Client: The target is a winged helix-turn-helix transcriptional regulator from Acidimicrobiia bacterium.

Target sequence: MDLVAVFPPHARPGVTDALLESGFRPVPVTSAEDVVDSQPGEGWALLLLDLMDDAPKALEIGDEVARLTGIPVLAICQDSQMDAIVEADFLTDFLIDDGPNRELEVRLHRIAGSDDGAPGVEIISHKDLVLNLGTYQGAIGGVPVDLTFMEYELLRFFVTNPGRVWSREQILSKVWGYDYYGGSRTVDVHVRRLRVKLGEERASWISTVRSVGYRFS

Starting minibinder: SNIKKLKKLFKKLLKAAEDMKNKKSVEKLMKDFKKLLFSSEDDDDEEIDEMMEPFDKALNYLLQMMNVKDSERKKLLKKIEKLADKALNQ

A model of the two together, with the target as the first chain:
Amino acid sequence: MDLVAVFPPHARPGVTDALLESGFRPVPVTSAEDVVDSQPGEGWALLLLDLMDDAPKALEIGDEVARLTGIPVLAICQDSQMDAIVEADFLTDFLIDDGPNRELEVRLHRIAGSDDGAPGVEIISHKDLVLNLGTYQGAIGGVPVDLTFMEYELLRFFVTNPGRVWSREQILSKVWGYDYYGGSRTVDVHVRRLRVKLGEERASWISTVRSVGYRFS
Amino acid sequence: SNIKKLKKLFKKLLKAAEDMKNKKSVEKLMKDFKKLLFSSEDDDDEEIDEMMEPFDKALNYLLQMMNVKDSERKKLLKKIEKLADKALNQ
Repeated sequence: MDLVAVFPPHARPGVTDALLESGFRPVPVTSAEDVVDSQPGEGWALLLLDLMDDAPKALEIGDEVARLTGIPVLAICQDSQMDAIVEADFLTDFLIDDGPNRELEVRLHRIAGSDDGAPGVEIISHKDLVLNLGTYQGAIGGVPVDLTFMEYELLRFFVTNPGRVWSREQILSKVWGYDYYGGSRTVDVHVRRLRVKLGEERASWISTVRSVGYRFS
Repeated sequence: SNIKKLKKLFKKLLKAAEDMKNKKSVEKLMKDFKKLLFSSEDDDDEEIDEMMEPFDKALNYLLQMMNVKDSERKKLLKKIEKLADKALNQ
């Protein structure tokens, strides 16, 4: 896993080169949503923040990404910014860029590893909903949603199968893993619970199609 | 009964959370829970639903524990212990 999200997207000269020389592929991002939406199939190795330009915004994005996804976050900063670093509990690590050195390469490999099989963070999303497939966590608009195991499984199913109408029996088979005909109370109960947890503005993402089942959009 | 089976699963879940080295038991818990949900599908019984929700939540916390740092693990274990205490000591 060798893809590194980089903020700001127009990183200073040399940051991109240092990543490439260390065996990583930089991908510019502009927001926490962009990290989610641009996720490669293999997942992100880490998020790299260059604090030289707009440190408050960079730290805000880093905090949001760490909370939403659990992706490791590495900051490049100056010595004058250490007070901000002390308060940034979400950071996995940081380094001071005082000139040419190999510290960035060392820290990149300690966090990500080029070939050690470190778990990638796979995420999926729908609008402002983010699901972390590695941690079974979800967040809406950056705010964690306390999902049960089956609520998470059902929501993941809907997010990965948008637009189609699924019968209660199909949902039961795909999500609960058994074929049963008759009352599908479990599916209806969990759809109701999800709608409550999504909130009034987002409950309509799960539409009831009368006499047929449910659709996600 | 399904309530008795659920209490046995809760004991296994709590042990798996405390042990943290028993990844196969987590996979078995997921499978056994889905099987119990299947055997309860025809029950129109709010008591069973109310008993299953704490387990369902605790199972999600257990899955989170497998992939987070020690400080988060301790918080999640405390949540699981609280759910288990209510379910087993009523």

Consultant: All structures and outcomes here are computed predictions, untested by experiment.

Client: What does Gln64Ala do in the binder's third helix? Gln64 lies against target Gln137 and hydrogen-bonds to it.

Consultant: It ranks far lower than the starting sequence, with no reliable binding pose. Alanine cannot make that side-chain bond, which probably helps anchor the helix.

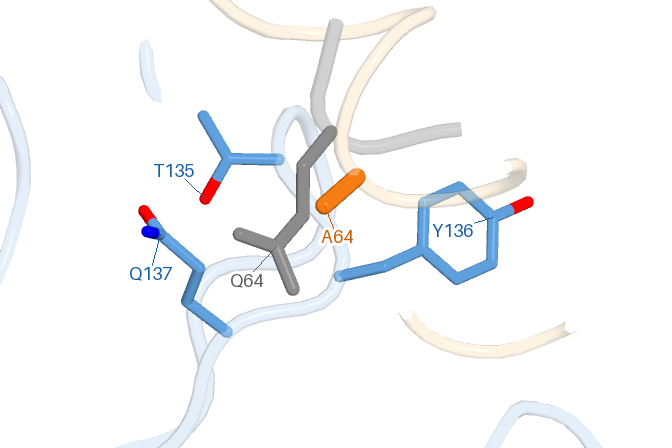
Gln64Ala near target Tyr136 and Gln137, with the old side chain gray, the new one orange and target residues blue. Dashes in these pictures mark polar contacts in a single prediction; the text goes by what most predictions agree on, which may be fewer bonds.

Client: And Leu63Ala? That neighboring leucine touches target Tyr136 and Phe149.

Consultant: The predicted effect is negative, and the pose becomes uncertain. A methyl group likely leaves a gap between the two rings.

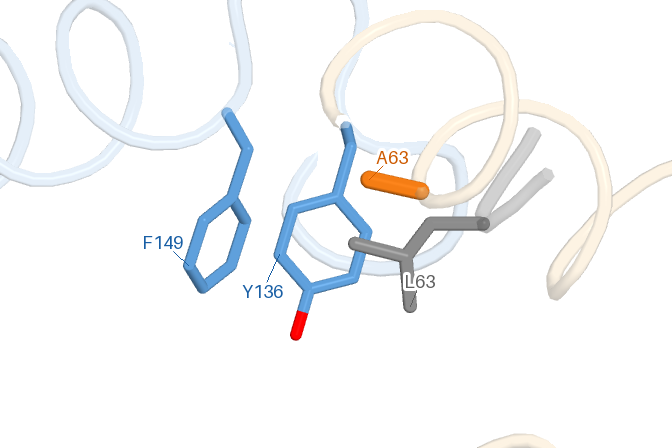
Leu63Ala beside target Tyr136 and Phe149.

Client: What about Leu63Glu, between the same rings?

Consultant: It is expected to reduce affinity sharply. No dependable pose emerges, plausibly because burying a charge against aromatic side chains is costly.

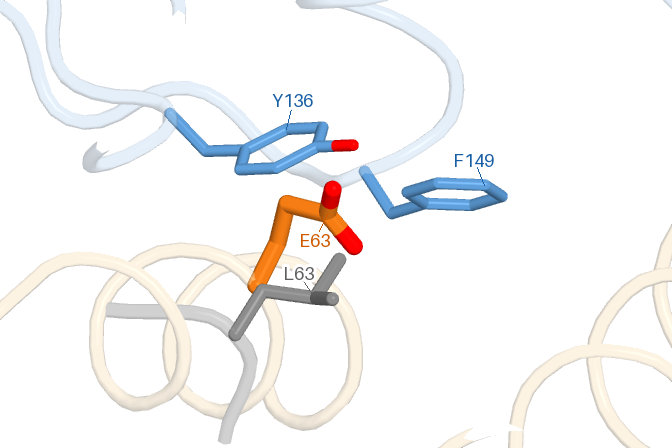
Leu63Glu with target Tyr136 and Phe149.

Client: How about Leu37Gly, Asp44Ile, Asp56Glu and Asn67Arg? Leu37 touches target Met150 and Trp176, and Asp44 has no steady partner. Asp56 hydrogen-bonds to target Thr148 and the Phe149 and Met150 backbone, Asn67 to the Gly134 backbone.

Consultant: This design comes out far behind in the prediction, without a settled pose. The longer glutamate may disrupt Asp56's bonds, but no substitution can be blamed individually.

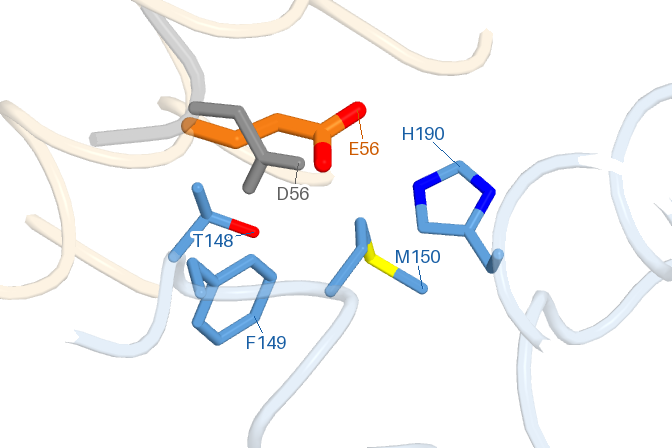
Asp56Glu near target Thr148, Phe149 and Met150.

Client: What happens with Leu59Phe? Leu59, in the third helix, rests against target Phe149.

Consultant: It ranks higher and becomes the parent sequence. Phe59 keeps that contact, perhaps with a better ring-to-ring fit. The binder shifts: its Met30 and Phe33 leave Phe149, while its Phe38 reaches Phe149 and Met150.

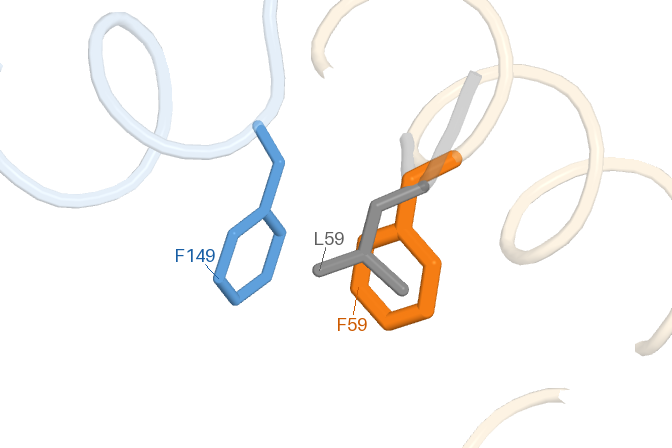
Leu59Phe beside target Phe149.

Client: And Leu63Ile, where leucine still meets target Tyr136 and Phe149?

Consultant: The predicted effect is negative, although isoleucine touches both rings. Taken with the alanine and glutamate results, this suggests that leucine's shape matters as well as its hydrophobicity.

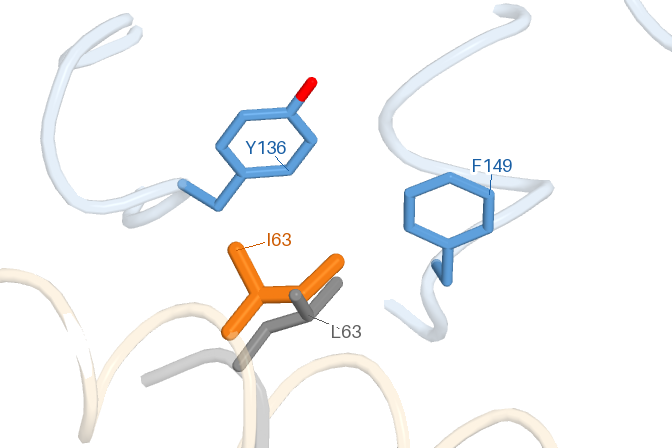
Leu63Ile alongside target Tyr136 and Phe149.

Client: What of Ser39Phe, Tyr61Asn, Lys69Leu and Glu72Asn? Tyr61 hydrogen-bonds to target Asp146, Glu72 grazes Gln137, and loop residues Ser39 and Lys69 lack steady contacts.

Consultant: The design ranks much lower and cannot be placed reliably. Asparagine may be too short to reach Asp146, though the other substitutions could contribute.

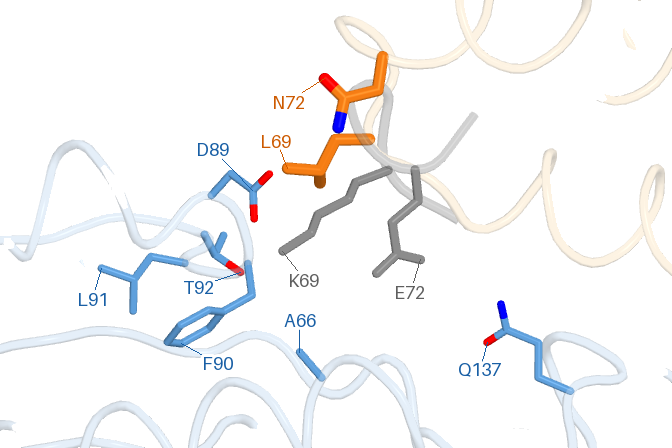
Lys69Leu and Glu72Asn, with target Asp89, Thr92 and Gln137 among the residues drawn.

Client: How do Lys11Arg, Lys57Gln, Asn60Leu and Leu76Phe fare? Lys57 touches target Thr148 near the similarly charged Lys197. Asn60 hydrogen-bonds to the target's Tyr136 and Leu147 backbone. Lys11 and Leu76 have no regular partners.

Consultant: They are expected to enhance affinity, and all four enter the parent sequence. Gln57 bonds to the Leu147 backbone, Leu60 nestles among target Tyr136, Leu147, Thr148, Phe149 and Tyr152, and Phe76 reaches Gln137. Arg11 stays out of contact. Less charge repulsion and more hydrophobic burial could both help.

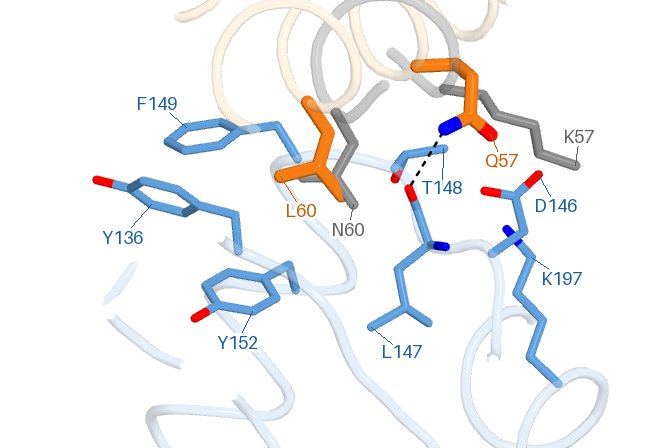
Asn60Leu and Lys57Gln with target Tyr136, Leu147, Phe149, Tyr152 and Lys197.

Client: What about Ser39Pro, Phe59Leu, Leu60Glu and Lys69Met? Phe59 touches target Phe149 and Leu60 occupies that largely hydrophobic patch, while Ser39 and Lys69 only brush Tyr180 and Thr92, respectively.

Consultant: The predicted effect is strongly negative, and the pose is unresolved. The design undoes the favorable phenylalanine and brings a charge to the patch, either of which might hurt.

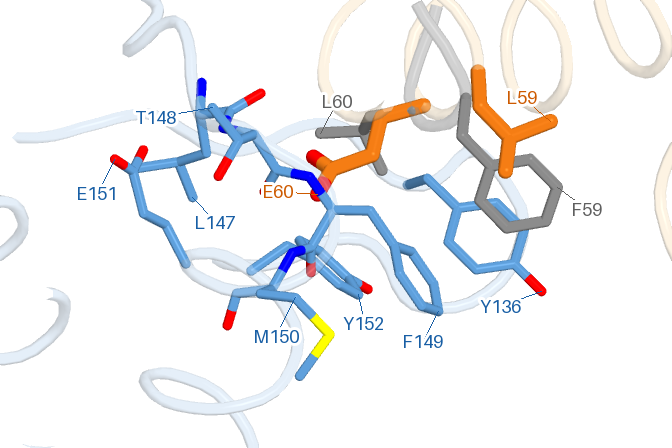
Leu60Glu and Phe59Leu near target Tyr136, Phe149 and Tyr152.

Client: And Ser39Pro with Asp42Met, Asp70Lys and Lys74Arg? Ser39 skims target Tyr180, and the others make no lasting contact.

Consultant: This combination comes out ahead in the prediction and is the new parent sequence. Pro39's backbone hydrogen-bonds to target Tyr178, Met42 leans on that tyrosine, and binder Asp44 gains bonds to the target's Arg185 and Thr186 backbone. Lys70 and Arg74 stay clear of the target, so a better-seated loop is the likeliest explanation.

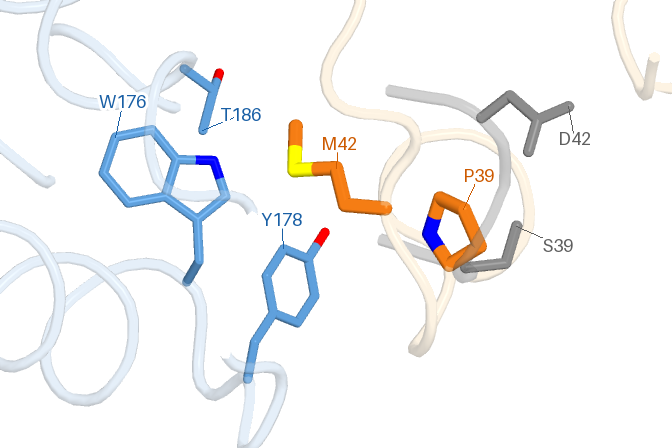
Asp42Met and Ser39Pro near target Trp176, Tyr178 and Thr186.

Client: What does Glu72Lys do? Glu72, in the fourth helix, only just reaches target Gln137.

Consultant: It ranks lower. Lys72 finds no steady partner, and binder Phe76 loses Gln137, so the charge reversal may unsettle this helix's approach.

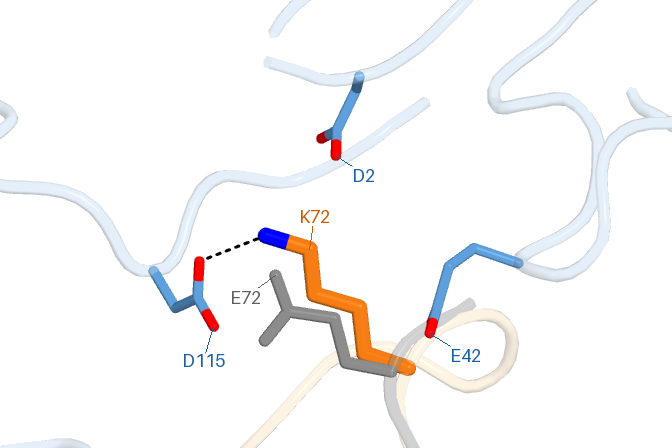
Glu72Lys with target Asp2, Glu42 and Asp115.

Client: How about Asp32Glu, Asp49Glu, Leu60Asn and Val68Gly? Asp32 has no stable contact, Asp49 hydrogen-bonds to target Thr186 and Arg193, Leu60 fills the patch, and Val68 touches Thr135.

Consultant: The predicted effect is about neutral, and the parent sequence stays. Glu49 keeps both bonds, Gly68 nearly loses Thr135, and Asn60 trades some packing for a bond to the Leu147 backbone. In the shifted pose, binder Glu72 bonds to target Gln137. Gains may offset losses, and leucine at 60 appears dispensable here.

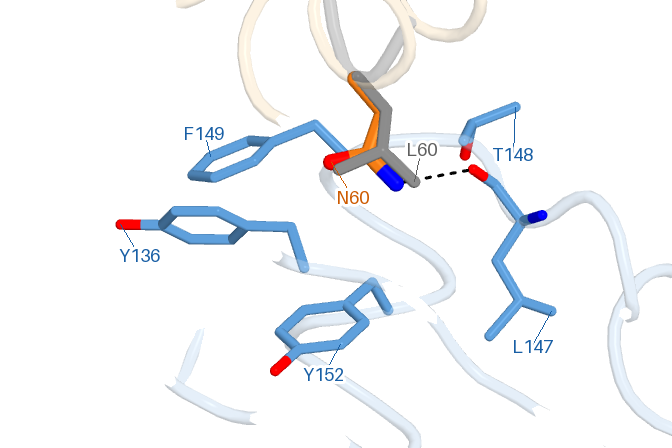
Leu60Asn among target Tyr136, Leu147, Thr148, Phe149 and Tyr152.

Client: And Ala87Val? This fourth-helix alanine makes no steady target contact.

Consultant: It is expected to reduce affinity. Val87 has no partner either, but the pose moves: binder Phe38 loses target Phe149 and Asp44 loses its Arg185 bond, while Met30 gains Phe149. The effect is presumably indirect, since local contacts do not explain it.

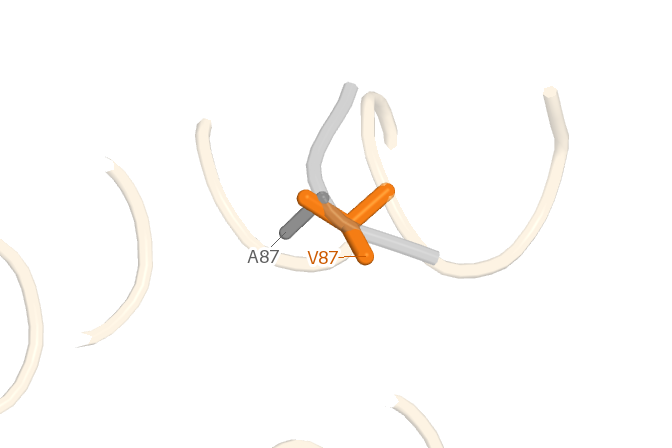
Ala87Val, with no target residue close enough to draw.

Client: What about Phe38Tyr, Glu50Ile, Leu60Phe and Asn67Ser? Phe38 touches target Phe149 and Met150, Glu50 grazes Arg193, Leu60 sits in the patch, and Asn67 meets Tyr136.

Consultant: They come out far behind in the prediction. The new residues keep those partners, and Ser67 adds target Thr135. However, binder Asp56 loses its backbone-to-backbone bond with Phe149, and Gln64 no longer rests on Gln137. Phe60 may crowd the helix, though it is not tested alone.

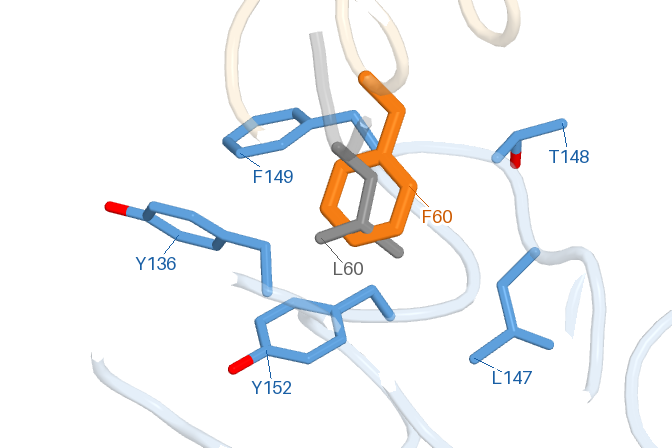
Leu60Phe amid target Tyr136, Leu147, Thr148, Phe149 and Tyr152.

Client: And Asn67Phe? Asn67 ends the third helix, against target Tyr136.

Consultant: It ranks far lower. Phe67 contacts target Arg67 and Thr135 instead, and as the pose shifts, binder Val68 loses Thr135 and Phe76 loses Gln137. The ring seems too bulky for this spot.

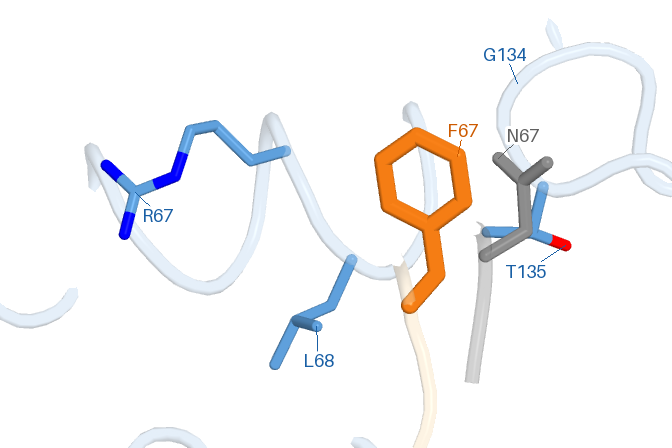
Asn67Phe near target Arg67, Gly134 and Thr135.

Client: Which design is best overall?

Consultant: The one carrying Lys11Arg, Ser39Pro, Asp42Met, Lys57Gln, Leu59Phe, Asn60Leu, Asp70Lys, Lys74Arg and Leu76Phe. It ranks far higher than the start, with a confidently predicted interface.

Its sequence: SNIKKLKKLFRKLLKAAEDMKNKKSVEKLMKDFKKLLFPSEMDDDEEIDEMMEPFDQAFLYLLQMMNVKKSERRKFLKKIEKLADKALNQ

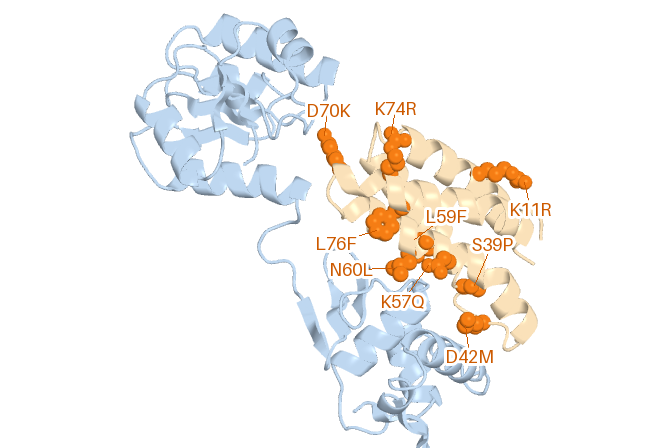
The final complex, with the target pale blue, the binder pale orange and side chains that differ from the start as orange spheres.

Client: So what does this target want from a binder?

Consultant: The predictions favor a helix laying hydrophobic side chains against target Phe149 and Tyr136. Single substitutions support phenylalanine at binder position 59 and leucine at 63, with glutamine at 64, asparagine at 67 and glutamate at 72 nearby. Position 60 accepts leucine or asparagine.

Polar contacts surround this core: binder Asp56 with target Thr148 and the Phe149 and Met150 backbone, Gln57 with the Leu147 backbone, and Tyr61 with Asp146. In the binder's loop, Pro39 and Met42 engage target Tyr178, while Asp44 meets Arg185 and Thr186. Support for these comes only from contacts and combined substitutions.

The predictions disfavor shrinking 63 or 64, charge or branching near the backbone at 63, phenylalanine at 67, lysine at 72 and valine at 87. Glutamate at 56, and glutamate or phenylalanine at 60, are also suspect, though seen only in combinations.